# Substitutions in a nanobody designed against a C2 domain-containing protein

Target, a C2 domain-containing protein from Artiodactyla: MELERKRRGEKFADKKPKVQLAISYKDAKLTILVKHMKNIHLPDGSAPSAHVEFYLLPYPSEARRRKTKSVPKCTDPTYNEIVVYDEVTELQGHVLMLIVKSKTTFVGAINIQLCSVTLNEEKWYPLGNSII

Starting nanobody, numbered sequentially: DVQLQESGGGLVQAGGSLRLSCAASGSILSLVVVGWWRQAPGKEREFVARILLKNNIGLADSVKGRFTISIDSAENTLALQMNRLKPEDTAVYYCFAFRLQDYWGQGTQVTVSS

The site was largely hydrophobic, combining the target's strand residues Tyr55, Leu57, Val95, Met97, Ile99, Asn111 and Gln113 with loop residues Pro58, Tyr59, Pro60, Gly93, Ile131 and Ile132. The starting nanobody met it with all three CDR loops and two framework tryptophans. Every structure and outcome here was computed, and none came from an assay. Each round modified the best design so far and was compared with it.

## Round 1: L53N, F96Y, F98Y

Computed binding fell sharply with L53N, F96Y and F98Y, and no reliable complex was predicted. The binder's Leu53 had rested on target Val95 and Asn111, its Phe96 on Pro60, and its Phe98 on Tyr55, Leu57 and Met97. Each substitution added a polar group, which may have been costly to bury on this surface.

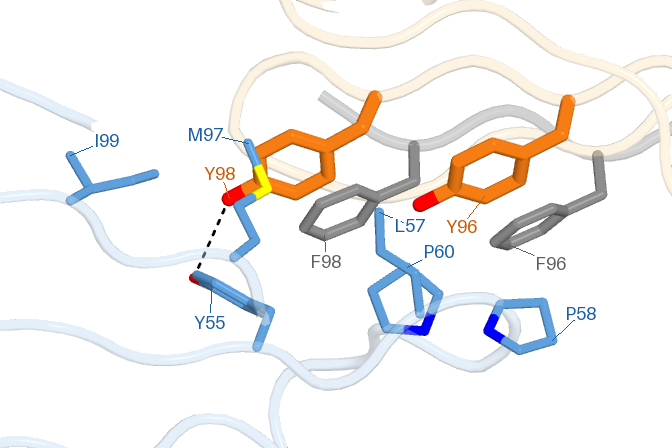
F98Y and F96Y near target Tyr55, Leu57, Pro60 and Met97, with old side chains gray, new ones orange and target residues blue. Here and below, any dashes link polar atoms that lie close in one sampled model; a bond that most other predictions lack is treated as absent in the text.

## Round 2: S30W, R99I

S30W and R99I caused a large drop in computed binding and left the pose uncertain. In the binder, Ser30 had only grazed target Ile132, while Arg99 lay against Ile131. Arginine's long aliphatic stem can cover a hydrophobic residue in a way that branched isoleucine may not, though the bulky tryptophan could also have been responsible.

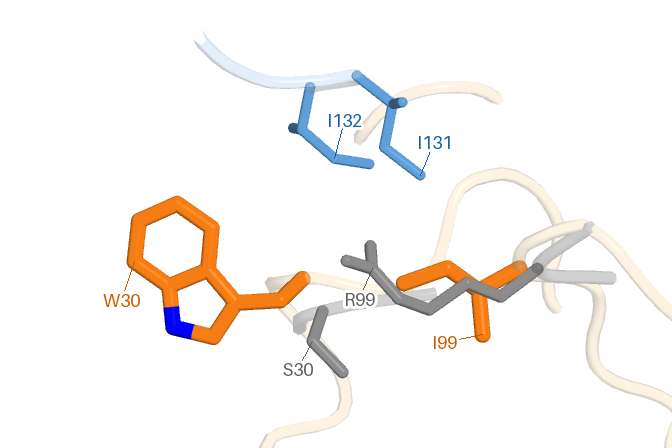
R99I and S30W beside target Ile131 and Ile132.

## Round 3: R50W, F98W

With R50W and F98W, computed binding went up, and both were carried forward. The binder's Trp98 kept phenylalanine's contacts with target Tyr55, Leu57 and Met97 and added Pro60, plausibly because its larger ring spanned more of the patch. Its Trp50 retained target Pro58 and gained Tyr59, but lost arginine's hydrogen bond to the Gly93 backbone. Binder Leu100 exchanged its backbone hydrogen bond to target Tyr55 for packing against it.

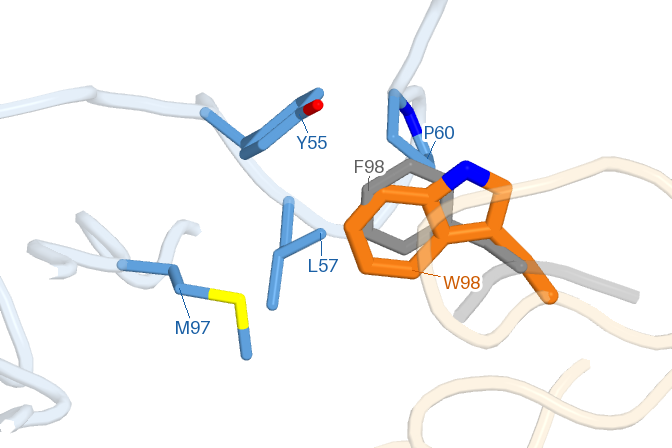
F98W among target Tyr55, Leu57, Pro60 and Met97.

## Round 4: L29N, W50R, W98F

L29N, W50R and W98F lowered computed binding. The binder's Arg50 gave up target Tyr59, its Phe98 gave up Pro60, and its Leu100 returned to hydrogen bonding with Tyr55. Binder position 29 only brushed target Ile132 in either form, so the smaller aromatic surface at 50 and 98 seemed the likelier cause.

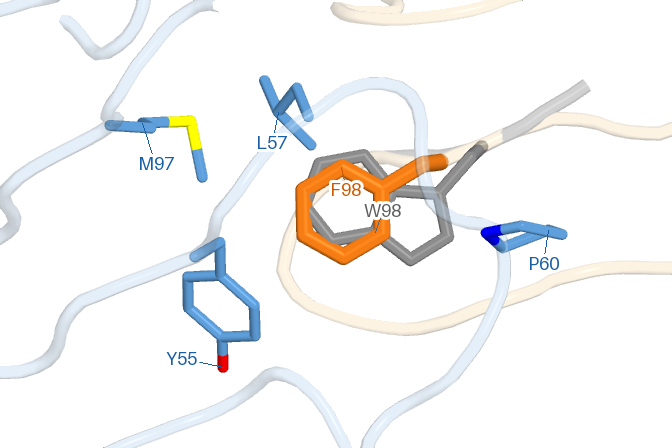
W98F among target Tyr55, Leu57, Pro60 and Met97.

## Round 5: S30R, L53K

After S30R and L53K, computed binding dropped steeply and the nanobody could not be placed with confidence. Binder Ser30 had been marginal, but Leu53 had covered target Val95 and Asn111. Lysine may have put a charge where the valine favored a nonpolar neighbor.

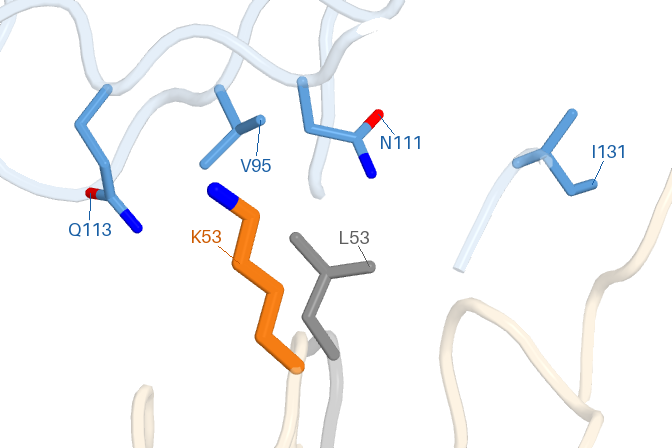
L53K, laid onto the earlier design's pose, near target Val95 and Asn111.

## Round 6: L29F, R99K, L100Y

The combination of L29F, R99K and L100Y sent computed binding far down, with no dependable pose. Binder Leu29 was peripheral, whereas Arg99 contacted target Ile131 and Leu100 sat among target Tyr55, Ile99 and Ile131. Tyrosine may have been too large for that space, and lysine kept arginine's charge without its flat guanidinium group.

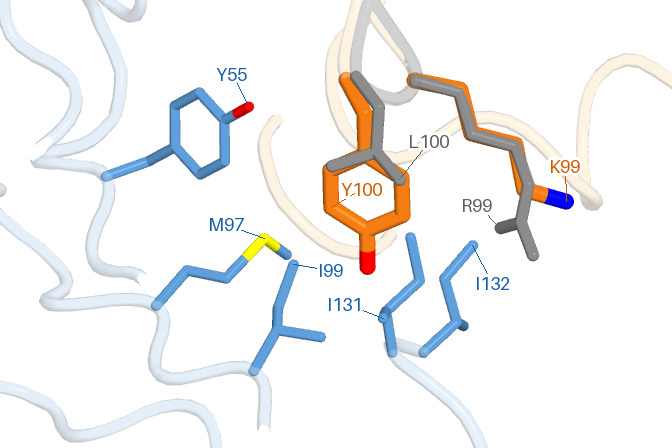
L100Y and R99K, laid onto the earlier design's pose, near target Tyr55, Ile99 and Ile131.

## Round 7: L52T, R99V

L52T with R99V greatly reduced computed binding and yielded no trustworthy complex. The binder's Leu52 had bridged target Leu57 and Val95, and its Arg99 had reached Ile131. Both replacements were shorter and β-branched, and may have left those hydrophobic residues uncovered.

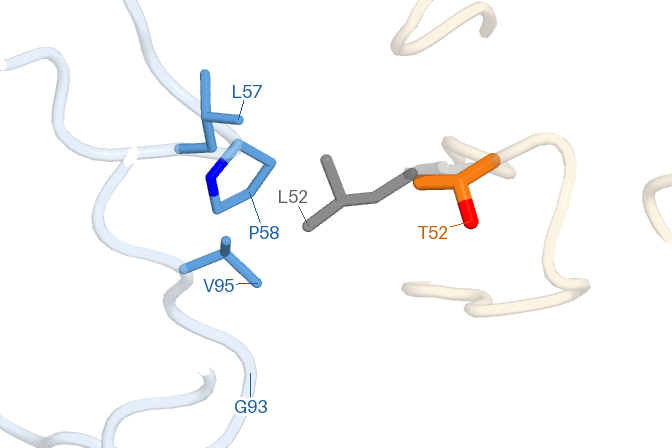
L52T, laid onto the earlier design's pose, near target Leu57 and Val95.

## Round 8: N56T, L100Y, D102F

Computed binding went down heavily with N56T, L100Y and D102F, and the binding mode was unresolved. Binder Asn56 had only skimmed target Val95 and Gln113, and binder Asp102 no longer held a stable contact. Suspicion therefore fell on replacing the well-packed Leu100, as in round 6, although neither round isolated it.

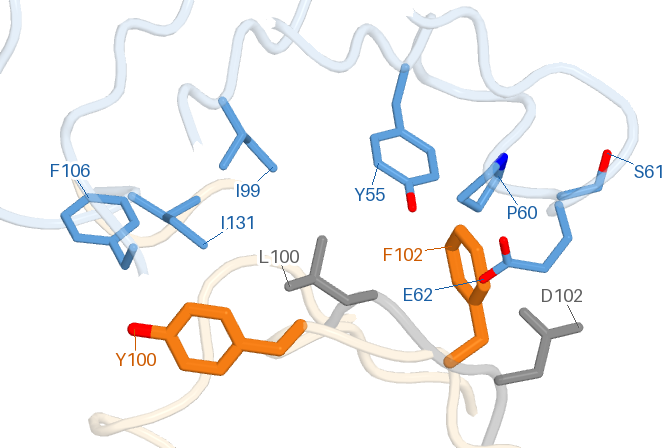
L100Y and D102F near target Tyr55, Pro60, Ile99 and Ile131.

## Round 9: V33I, W50R

V33I and W50R raised computed binding by a large margin, and both were kept. One methylene larger than valine, the binder's Ile33 touched target Pro60 as well as Pro58. Its Arg50 kept Pro58 but lost Tyr59. Better packing on the prolines was a plausible explanation, but the two effects were not separated. Tryptophan at binder position 50 was evidently dispensable here, which hinted that Trp98 had mattered more in rounds 3 and 4.

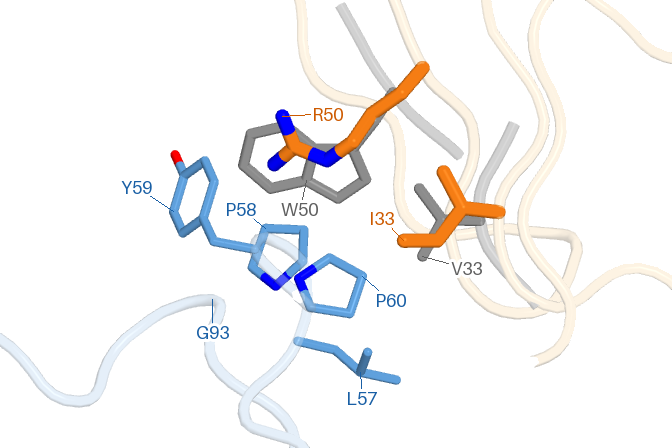
W50R and V33I beside target Pro58, Tyr59 and Pro60.

## Round 10: W98E, R99S

A steep fall in computed binding followed W98E and R99S, and no convincing pose remained. Glutamate replaced the binder's broad ring on target Tyr55, Leu57, Pro60 and Met97 with a charge that was probably hard to bury. Serine likely fell short of target Ile131.

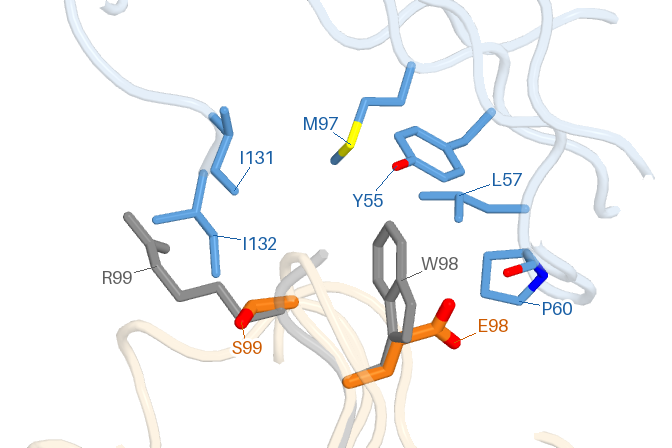
W98E and R99S, laid onto the earlier design's pose, near target Tyr55, Leu57, Pro60, Met97 and Ile131.

## Round 11: L31R, L52F

L31R and L52F left computed binding much lower and the complex poorly defined. Binder Leu31 had scarcely reached target Ile132, while binder Leu52 was by then lodged against Leu57 and Pro58. Phenylalanine preserved hydrophobicity, so together with round 7 the result suggested that shape mattered at position 52. The added charge at 31 may also have contributed.

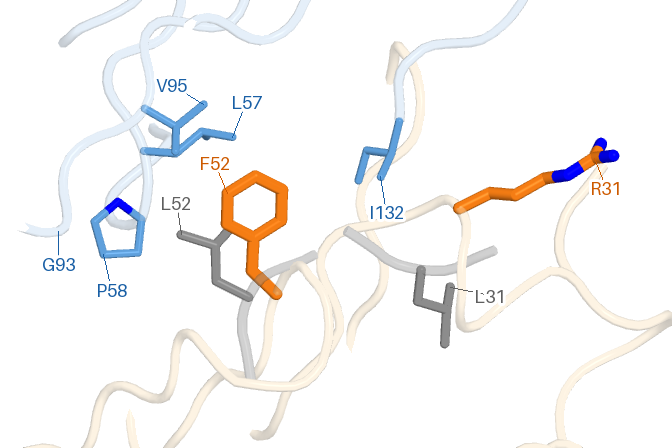
L52F and L31R near target Leu57, Pro58, Val95 and Ile132.

## Round 12: L31I, R50Y

With L31I and R50Y, computed binding declined severely and no pose was reliable. The binder's Leu31 had been at the fringe, near target Ile132, and its Arg50 had rested on Pro58. Since tryptophan had been accommodated at 50 earlier, ring bulk alone was an unconvincing reason, and the contacts did not explain the loss.

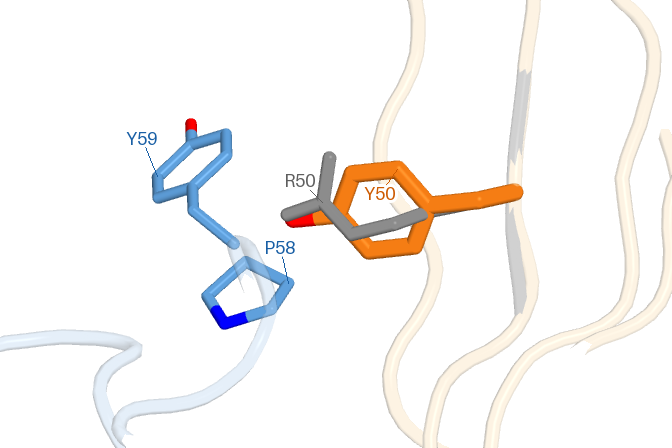
R50Y, laid onto the earlier design's pose, beside target Pro58 and Tyr59.

## Round 13: V32T, R50T, L53I

V32T, R50T and L53I brought a large decrease in computed binding, without a credible pose. Threonine added a hydroxyl where binder Val32 had met target Met97 and Ile131, and shortened the side chain that had reached target Pro58. Isoleucine shifted the branch point of the residue facing target Val95 and Asn111. Any of these could have disturbed the packing.

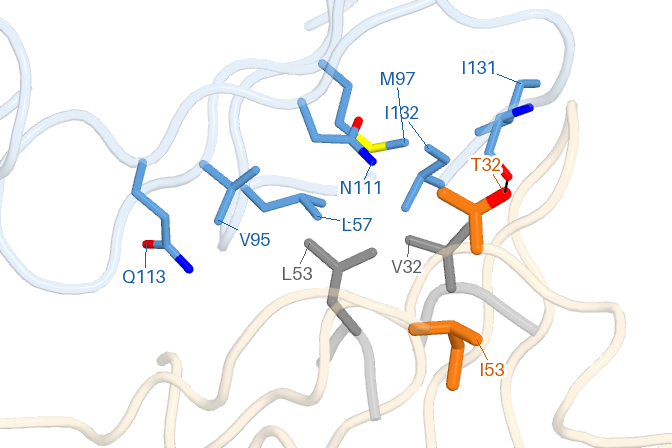
V32T and L53I near target Val95, Met97, Asn111 and Ile131.

## Round 14: K54R, N55T, Q101R

Computed binding rose with K54R, N55T and Q101R, and all three were retained. The binder's Arg54 lay against target Ile132, as lysine had, while binder positions 55 and 101 had no persistent target contact before or after. The contacts did not account for the gain, and no single substitution could be credited.

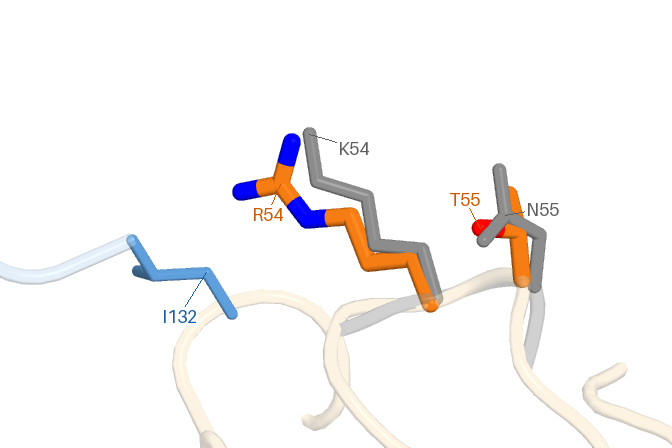
K54R and N55T, with target Ile132.

## Round 15: S30H, R54F, R99Y

S30H, R54F and R99Y cut computed binding substantially. The binder's His30 still only grazed target Ile132, its Phe54 kept Ile132, and its Tyr99 kept Ile131. Their neighbors changed, however: binder Val32 switched from target Ile131 to Ile132, Leu53 lost its contact with Ile132, and Leu100 lost target Ile99. The new rings may have loosened the surrounding fit.

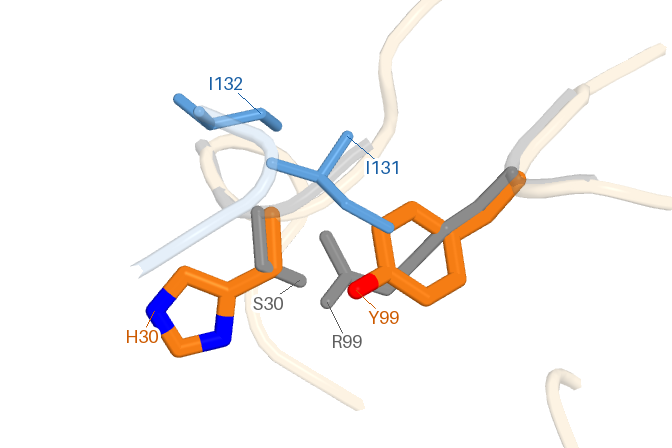
R99Y and S30H beside target Ile131 and Ile132.

## Round 16: L29M, L53R

L29M and L53R drove computed binding well down and left the nanobody's placement in doubt. Binder Leu29 had been at the edge of the site, but Leu53 had contacted target Val95, Asn111 and Ile132. Arginine probably suited that mostly nonpolar spot poorly, echoing lysine in round 5.

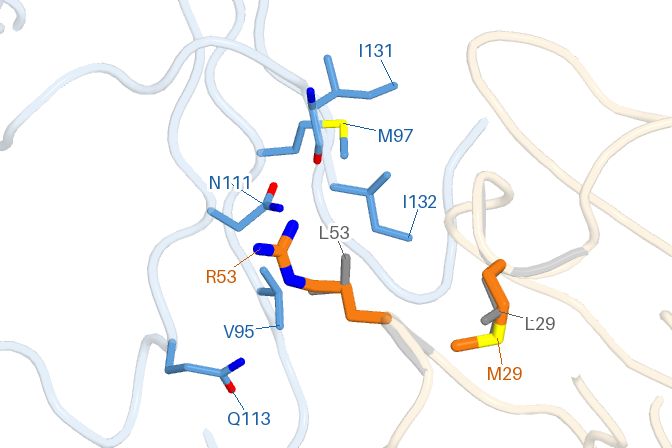
L53R and L29M, laid onto the earlier design's pose, near target Val95, Asn111 and Ile132.

## The resulting design

The best design overall came from round 14 and carried V33I, K54R, N55T, F98W and Q101R. Its computed binding was far above that of the start, and its interface was predicted with confidence.

Final nanobody: DVQLQESGGGLVQAGGSLRLSCAASGSILSLVIVGWWRQAPGKEREFVARILLRTNIGLADSVKGRFTISIDSAENTLALQMNRLKPEDTAVYYCFAWRLRDYWGQGTQVTVSS

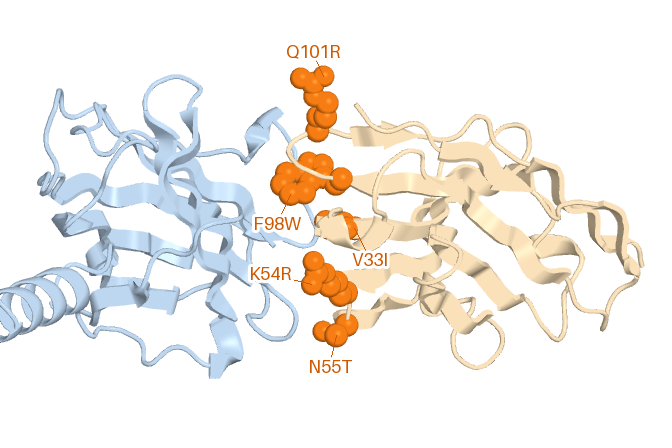
The whole final complex, with the target pale blue, the binder pale orange and side chains that differ from the start as orange spheres.

## What the target favored

The predictions favored closely fitted nonpolar packing, though substitutions were always tested in groups, so individual preferences remained inferences. In CDR3, they favored a broad aromatic, Trp98, over the target's Tyr55, Leu57, Pro60 and Met97, with Leu100 against the target's Tyr55, Ile99 and Ile131. In CDR1, they favored compact aliphatic residues: Val32 on target Met97 and Ile131, and Ile33 on target Pro58 and Pro60. In CDR2, they favored Leu52 and Leu53 around target Val95.

Long arginine side chains at binder positions 50, 54 and 99 covered target Pro58, Ile132 and Ile131, respectively. Every variant that replaced the binder's Leu52, Leu53, Arg99 or Leu100 had much lower computed binding, even when the change was conservative. The predictions thus argued against reshaping those four residues, and against adding polar or charged groups at binder positions 32, 53 and 98.